The target is an antitoxin VbhA domain-containing protein from Actinomycetes.

Target sequence: MNTEPSYADLFAGLTIAQKWNVHNNIASHVLDGWAPDRDDIADLTALERGDIDGDEYVRRGLARVDARFPDA

Starting antibody Fv, numbered sequentially along each chain: VH: QVQLQQSGPGLVKPSQTLSLTCGISGDSGSGFWTALNWLRQSPSRGLEWLGRTLKDSDWDNDYAVSMKSRITINPDTSRNQFSLQLNSVTPEDTAVYYCARVALRLNPSDKTYEYVWGRGTLVTVSS VL: QSVLTQPPSASGTPGQRVTISCSGSSSNIGSNGVNWYQQVPGKPPKLLIYYNNYRASGVSDRFSGSKSGTSASLAISGLQSEDEADYYCEAYDSSLEADVFGGGTKLTVL

Predicted starting complex, target first:
């Protein structure tokens, strides 16, 4: 029984303002029905930190969709 | 449903410290993210955000620049409450003080985004 | 001076549609979601709309929000006497690193 996963490690090194940016991004998408997993949150925090750019962020997201629906 | 109960004195003398407490009941958990805010409202200034303490793993404080030198917000998870201390008050700090809790959950539901206000506490700063 | 600009008053008659504007900048409304609150005299603010256009739980579909550029709008359709209240907009301001509010709009139902 796991009721509350921790994502604290993914936010390491972010400022309060950067955390708010990630928070707002996640909130807007969850309200549209997106249920992010840990990889989604990791990519968002990496993007916000500057570890990856927007093209890499999109590429990673598309790779996850392809892996989930290979026959479609 | 989450409810907030505010307590604290309604009269404070100039130069003293204003201390308020906000209790939280009906809490269904922290969710992905929880922010515990203090705000105030007066006829001359309108609604004013003072600061928050927020939890995504530990509590981080985020204070309005104008208040940073005088404000402290403390969570107390053992009592399910949080507090405001505002030092060195003047009559310009007279206002209705509100606590507010916002939480985000990752699972879609009618509780995905909860934003609840306390009823307010009028604090008058006067000698 | 409020960081976000609202008209100080608005009015309508029962059944009409009223809109309330909120003007900001690129550092607040232009980049961040907008919340709307209703405040009945003597009560705390109550959340109506969050993240531009989502209704809070229990809020009538007569209330709707929208955003364009650095401006936001709250619309109230089918106006009712109980809608008479003060209405505030709010957004996070990335430059100030703070939540900022409009000065409020007093809605009168005639």

All structures and effects described here come from a structure prediction model rather than experiment, and real binding may differ.

## Mutant 1

Heavy-chain Trp33Tyr in CDR-H1 and Arg52Tyr in CDR-H2 reduce predicted binding relative to the starting design, which remains the reference. Both original side chains rest against target Trp20, and Trp33 also touches His23. Tyrosine offers less ring surface than tryptophan and lacks arginine's flexibility and charge, so either swap could spoil the fit. The model cannot place this mutant reliably, leaving the cause open.

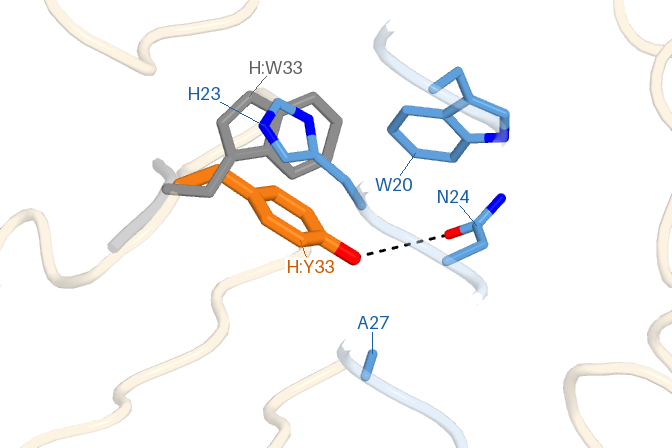
Heavy-chain Trp33Tyr with target Trp20, His23, Asn24 and Ala27; in close-ups the old side chain is gray, the new one orange and the target's residues blue. Only one of the repeated predictions is pictured each time, with dashes for its possible hydrogen bonds; only those that persist from model to model count as bonds in the text.

## Mutant 2

With heavy-chain Phe32Tyr and Asn107Arg and light-chain Tyr54Arg, predicted binding is greatly improved. In CDR-H3, Asn107 has no lasting contact, whereas Arg107 lies along target Asn2, Thr3 and Glu4, holding Glu4 by a salt bridge and a backbone hydrogen bond. In CDR-L2, Arg54 turns a hydrogen bond with target Asp32 into a salt bridge and also bonds to the backbone of Ser28. In CDR-H1, Tyr32 keeps target Tyr7, trades Phe11, Ile26 and Ile41 for His23, and bonds to Glu4 through its backbone.

Pairing arginines with acidic residues plausibly outweighs the loss of salt bridges from heavy-chain Asp56 and Asp60 to target Lys19, though no mutation is tested alone. All three carry forward in the new reference.

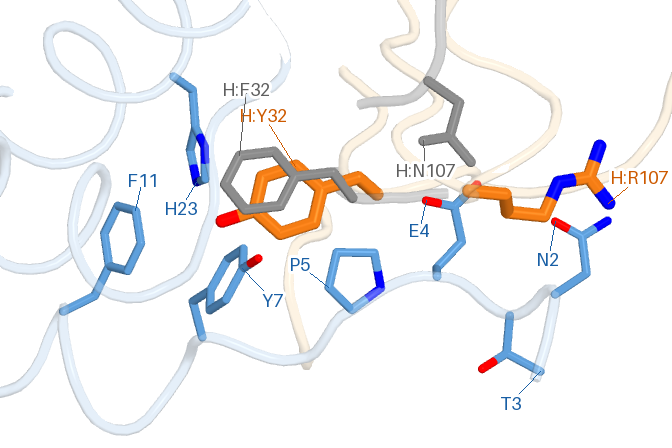
Heavy-chain Phe32Tyr and Asn107Arg with target Asn2, Thr3, Glu4, Tyr7 and His23.

## Mutant 3

Heavy-chain Leu106Ile and Tyr113His, both in CDR-H3, sharply reduce predicted binding. In the reference, Leu106 touches target Pro5 and makes a backbone hydrogen bond to Glu4, while Tyr113 covers Ala27 and Leu31. Isoleucine branches closer to the backbone, and histidine is a smaller, more polar cover for a hydrophobic patch. Either might matter, but no dependable pose emerges.

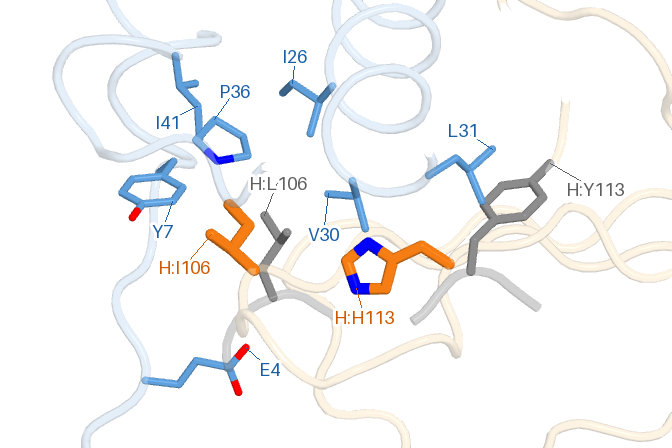
Heavy-chain Leu106Ile and Tyr113His with target Glu4, Val30 and Leu31.

## Mutant 4

Combining heavy-chain Arg52Lys, Leu106Met and Arg107Phe leaves predicted binding greatly reduced. Phenylalanine cannot reproduce the salt bridge from Arg107 to target Glu4, and lysine lacks the flat guanidinium group Arg52 can present to target Trp20. Methionine also reshapes the residue beside target Pro5. With the mutant's placement uncertain, these remain possible explanations.

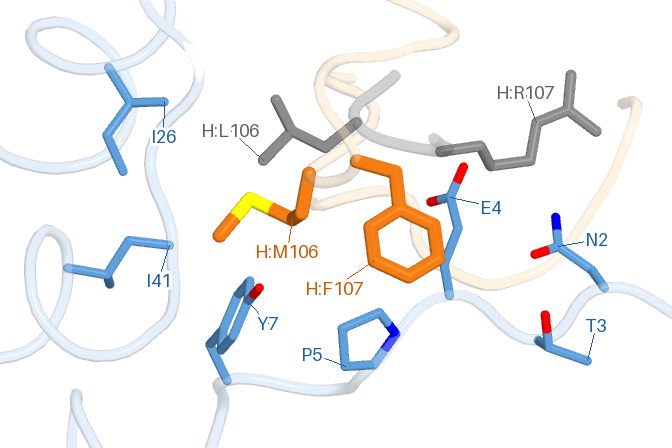
Heavy-chain Leu106Met and Arg107Phe with target Asn2, Thr3, Glu4 and Pro5.

## Mutant 5

For heavy-chain Arg52Tyr and Asn61Asp with light-chain Tyr51Arg, predicted binding is much reduced. Light-chain Tyr51, in CDR-L2, normally hydrogen-bonds to target Asn25 and leans on Ser28, neutral partners that offer arginine no countercharge. Heavy-chain Asn61 only grazes target Ile16, and Arg52 is again replaced beside target Trp20. The model settles on no clear arrangement, so the new contacts are unknown.

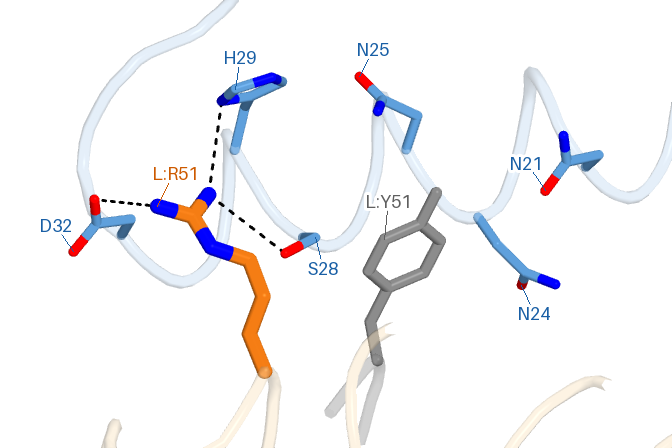
Light-chain Tyr51Arg with target Asn24, Asn25 and Ser28.

## Mutant 6

Heavy-chain Arg107Pro and Ser109Ala in CDR-H3 bring a large reduction in predicted binding. Pro107 touches target Val30 instead of Asn2, Thr3 and Glu4, and has neither a charge nor a backbone NH to offer. Ala109 gives up the hydrogen bonds of Ser109 to target Asn2. Heavy-chain Tyr32 and Leu106 also lose their backbone bonds to Glu4, suggesting that the hold on the target's N-terminal segment comes apart as a unit.

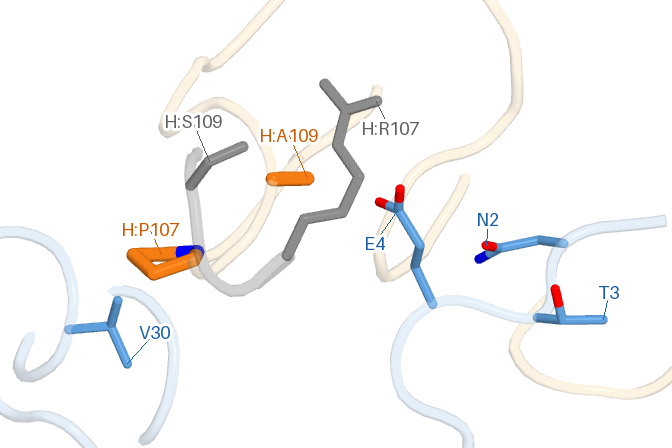
Heavy-chain Arg107Pro and Ser109Ala with target Asn2, Thr3, Glu4 and Val30.

## Mutant 7

Heavy-chain Tyr32Leu is paired with light-chain Tyr92Asn in CDR-L3, and predicted binding is strongly reduced. Each removes a ring from the interface: Tyr32 sits against target Tyr7 and His23, and Tyr92 against target Ala17 and Trp20. The smaller replacements may cover these surfaces poorly, although there is no trustworthy pose to confirm it.

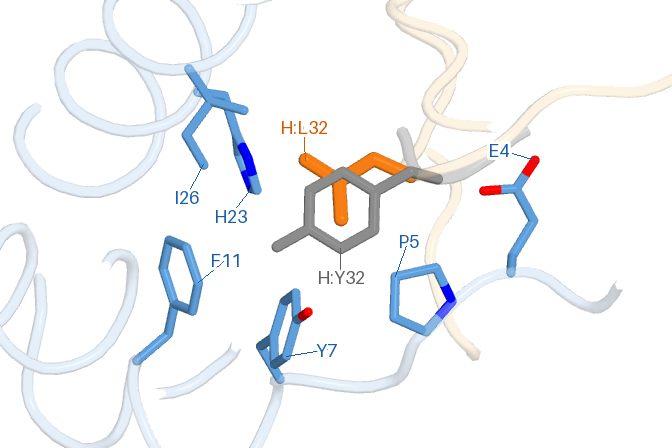
Heavy-chain Tyr32Leu, laid onto the reference pose, with target Glu4, Tyr7 and His23.

## Mutant 8

The combination of heavy-chain Asp56Leu and light-chain Tyr51Gln greatly reduces predicted binding. In CDR-H2, Leu56 exchanges a hydrogen bond to target His23 for packing against Phe11 and Lys19. Gln51 touches target Asn24 and Ser28 but loses the bond to Asn25. Heavy-chain Trp33 picks up target Tyr7, Phe11 and Ile26, while heavy-chain Tyr32 loses its hold on Glu4, Tyr7 and His23. The added hydrophobic contact apparently does not repay these losses.

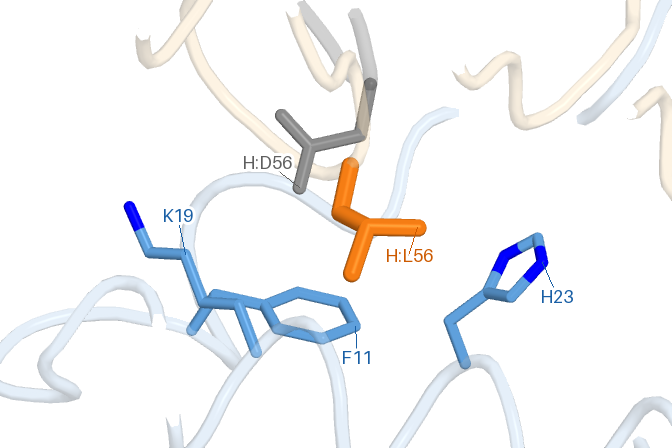
Heavy-chain Asp56Leu with target Phe11, Lys19 and His23.

## Mutant 9

With heavy-chain Tyr32Trp and light-chain Tyr50Phe and Tyr92Ile, predicted binding is reduced. Trp32 spreads further than tyrosine, reaching target Phe11, Ile26 and Ile41 and bonding to the backbone of Pro5. The framework residue Phe50 keeps target Ala27, Ser28 and Leu31, and Ile92 keeps Ala17 and Trp20. Elsewhere, heavy-chain Asp56 switches from target His23 to Lys19, and heavy-chain Asp60 leaves Ile16. The contacts do not clearly explain the decline.

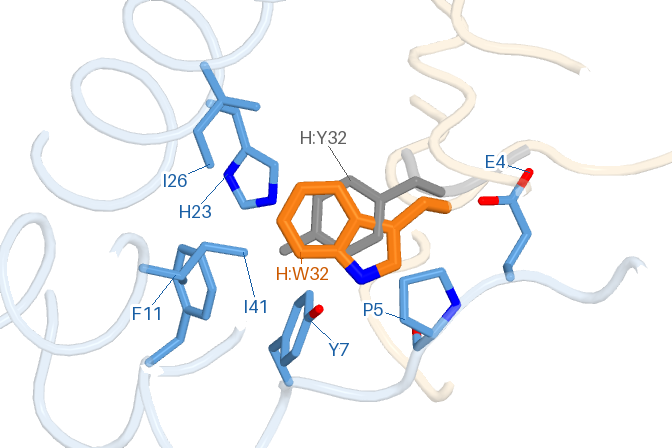
Heavy-chain Tyr32Trp with target Pro5, Tyr7, Phe11, His23, Ile26 and Ile41.

## Mutant 10

Heavy-chain Tyr32Asn and Tyr113Pro leave predicted binding far below the reference. Asparagine removes the ring beside target Tyr7 and His23, while proline removes the one over target Ala27 and Leu31 and may distort CDR-H3. The complex is too uncertain to show which matters more.

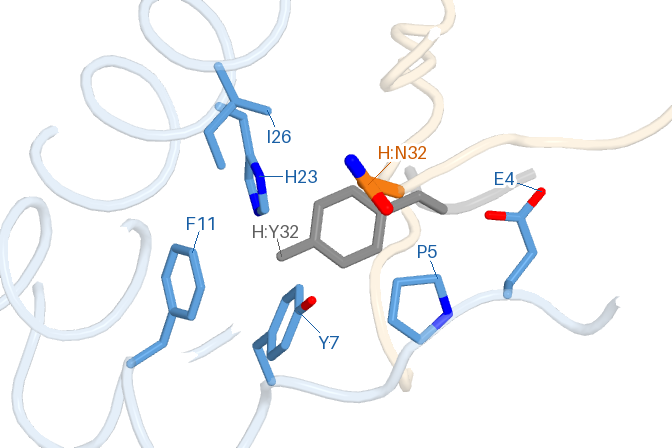
Heavy-chain Tyr32Asn, laid onto the reference pose, with target Glu4, Tyr7 and His23.

## Mutant 11

Light-chain Tyr51Ser and Tyr92Arg together reduce predicted binding. Ser51 keeps a hydroxyl but seems too short to bond to target Asn25, and only brushes Asn24 and Ser28. Arg92 loses target Trp20 and scarcely meets Ala17. Light-chain Tyr50 also slips off target Ala27, consistent with a looser fit against the helix.

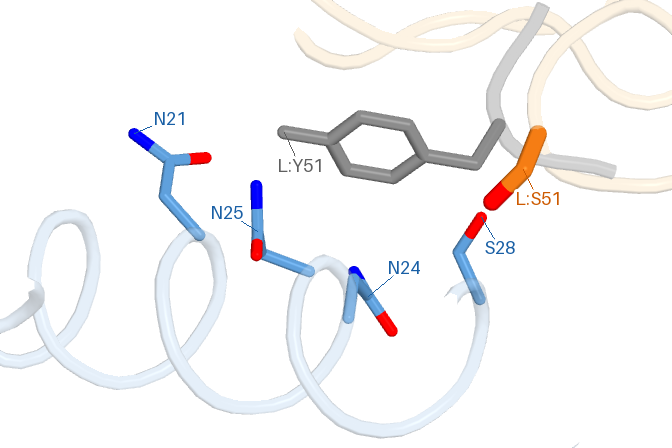
Light-chain Tyr51Ser with target Asn24, Asn25 and Ser28.

## Mutant 12

When heavy-chain Tyr32Phe, Ala35Ser and Leu106Ile are combined, predicted binding is greatly reduced. Phe32 regains target Ile26 and Ile41 but loses the backbone bond to Glu4. Ser35, in CDR-H1, still touches target Trp20, now with a more polar side chain. Ile106 keeps its backbone bond to Glu4 but moves from target Pro5 to Val30, and heavy-chain Arg107 loses Asn2 and Thr3. As in mutant 6, a disturbed N-terminal segment may be the cost.

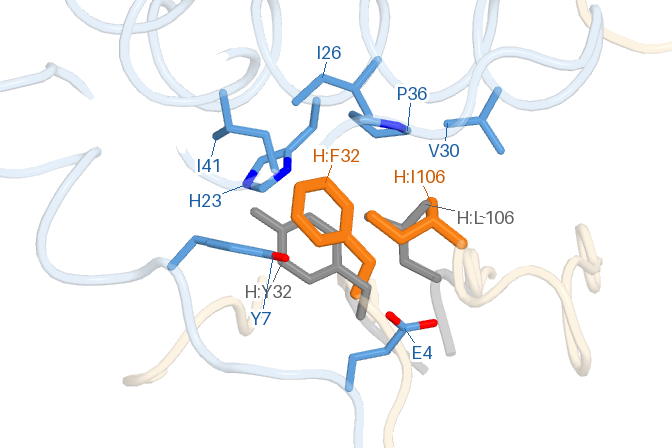
Heavy-chain Tyr32Phe and Leu106Ile with target Glu4, Tyr7, Ile26, Val30 and Ile41.

## Mutant 13

Heavy-chain Arg52Ser with light-chain Tyr51His markedly reduces predicted binding. Serine is probably too short to cover target Trp20 as arginine does, and histidine may fall short of target Asn25, the hydrogen-bond partner of Tyr51. Neither idea can be checked, because the model finds no convincing pose.

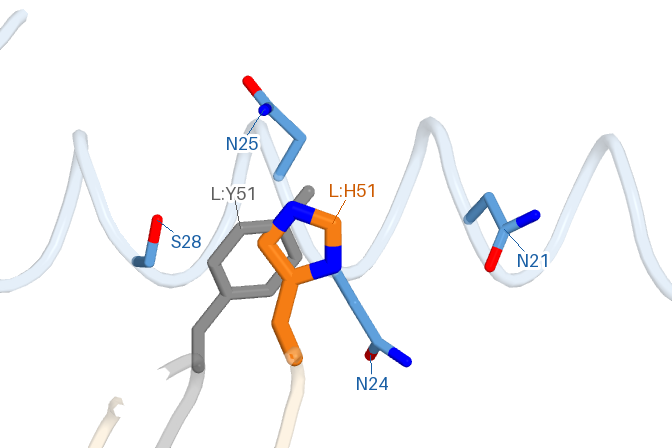
Light-chain Tyr51His with target Asn24, Asn25 and Ser28.

## Mutant 14

For heavy-chain Asp60Tyr and Leu106Gln plus light-chain Tyr51Pro, the reduction in predicted binding is large. Tyr60 adds bulk where CDR-H2 meets target Ile16, Gln106 makes the partner of target Pro5 polar, and Pro51 cannot supply the side-chain bond to target Asn25. The binding arrangement is unresolved, so no single mutation can be blamed.

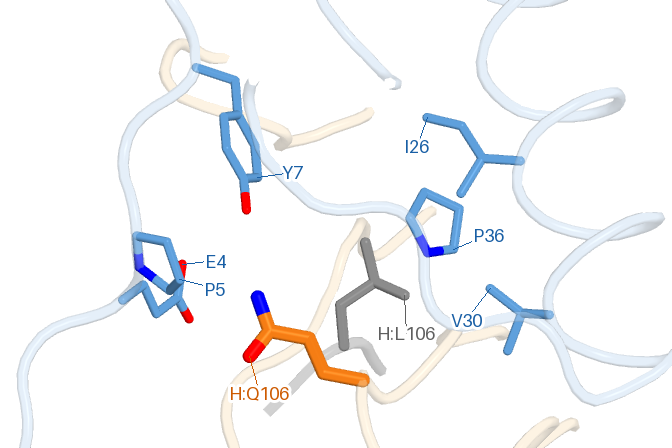
Heavy-chain Leu106Gln with target Glu4, Pro5 and Tyr7.

## Mutant 15

Light-chain Arg54Lys, Tyr92Gly and Asp99Asn result in reduced predicted binding. Lys54 preserves the salt bridge to target Asp32 but not the hydrogen bond to the backbone of Ser28; arginine's broader head may be better at serving both. Gly92 has no side chain to meet target Ala17 and Trp20. Asn99, in CDR-L3, skims Trp20 just as the aspartate does, making it a less likely cause.

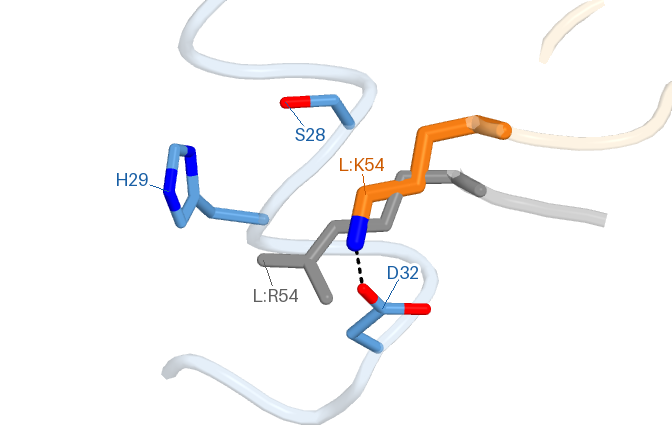
Light-chain Arg54Lys with target Ser28, His29 and Asp32.

## Mutant 16

With heavy-chain Asp110Ser and light-chain Tyr50Leu, predicted binding is improved. Leu50 retains target Ala27, Ser28 and Leu31 and adds Asn24, while light-chain Gly33 in CDR-L1 gains a backbone hydrogen bond to target Asn21. A compact aliphatic side chain may let the light chain settle better against the helix.

Heavy-chain position 110, in CDR-H3, makes no stable contact before or after, though removing its negative charge could help with an acidic target. The gain comes despite heavy-chain Tyr32 losing its backbone bond to target Glu4 and heavy-chain Asp56 leaving His23 for Lys19. Both mutations pass into the new reference, their separate effects unknown.

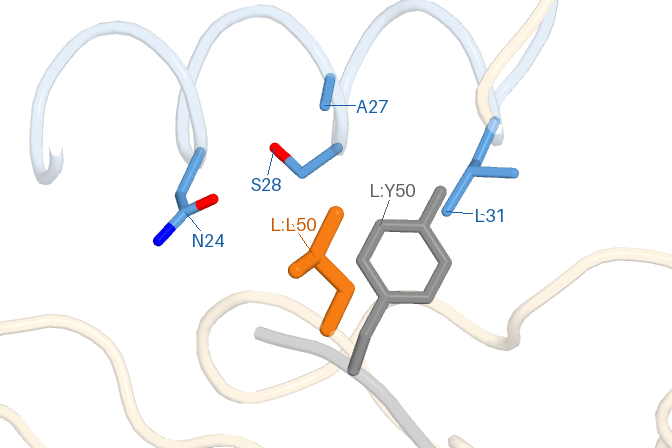
Light-chain Tyr50Leu with target Asn24, Ala27, Ser28 and Leu31.

## Mutant 17

Heavy-chain Asp56Tyr and Leu104Glu with light-chain Gly33Arg greatly reduce predicted binding, so the reference stays. In CDR-H3, Leu104 fits a hydrophobic patch of target Ile26, Ala27 and Val30; Glu104 abandons it to hydrogen-bond with His23, probably because a charge is poorly accommodated there. Tyr56 forfeits the salt bridge to target Lys19, and Arg33 lacks the backbone bond that glycine makes to target Asn21. The whole pose shifts, blurring the individual effects.

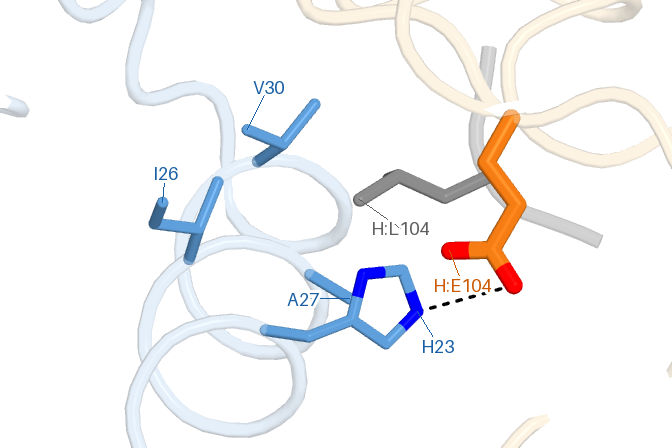
Heavy-chain Leu104Glu with target His23, Ile26, Ala27 and Val30.

## The resulting design

The best design is mutant 16, carrying heavy-chain Phe32Tyr, Asn107Arg and Asp110Ser and light-chain Tyr50Leu and Tyr54Arg. Its interface is modelled with confidence, and predicted binding is greatly improved over the start.

Final sequence: VH: QVQLQQSGPGLVKPSQTLSLTCGISGDSGSGYWTALNWLRQSPSRGLEWLGRTLKDSDWDNDYAVSMKSRITINPDTSRNQFSLQLNSVTPEDTAVYYCARVALRLRPSSKTYEYVWGRGTLVTVSS VL: QSVLTQPPSASGTPGQRVTISCSGSSSNIGSNGVNWYQQVPGKPPKLLILYNNRRASGVSDRFSGSKSGTSASLAISGLQSEDEADYYCEAYDSSLEADVFGGGTKLTVL

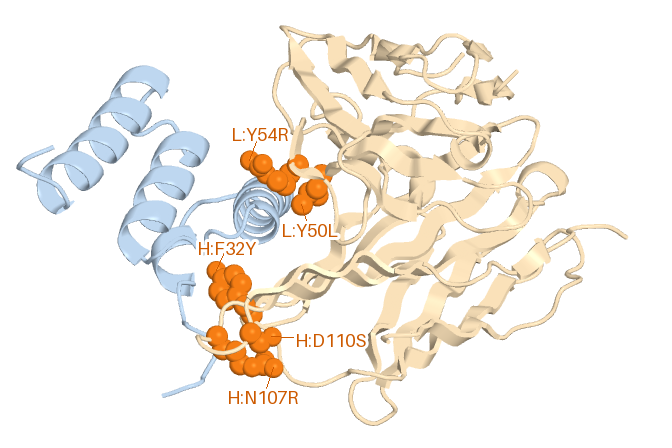
The whole final complex, with the target pale blue, the binder pale orange and the side chains that differ from the start as orange spheres.

## What this target wants

The predictions favor arginines facing the target's acidic residues: heavy-chain Arg107 at Glu4 and light-chain Arg54 at Asp32. They also favor a firm hold on the target's N-terminal segment, with heavy-chain Leu106 against Pro5, Ser109 bonded to Asn2, and Tyr32 spanning from Glu4 and Tyr7 to His23.

Along the target's helix, the favored cover for Ile26, Ala27, Val30 and Leu31 is hydrophobic, supplied by heavy-chain Leu104 and Tyr113 and light-chain Leu50. Target Trp20 and His23 are met by heavy-chain Arg52 and Trp33, respectively, and Lys19 by the negative charge of heavy-chain Asp56. Light-chain Tyr51 and Tyr92 lay rings against target Asn24 and Asn25 and against Ala17, while light-chain Gly33 offers its backbone to Asn21.

The predictions disfavor charge on the hydrophobic patch, proline at these contact positions, and replacing heavy-chain Arg52 or Leu106 or light-chain Tyr51 or Tyr92. Extra hydrophobic contact is no sure gain when existing polar bonds are lost. Since every mutant combines mutations, these preferences are inferred from groups of changes.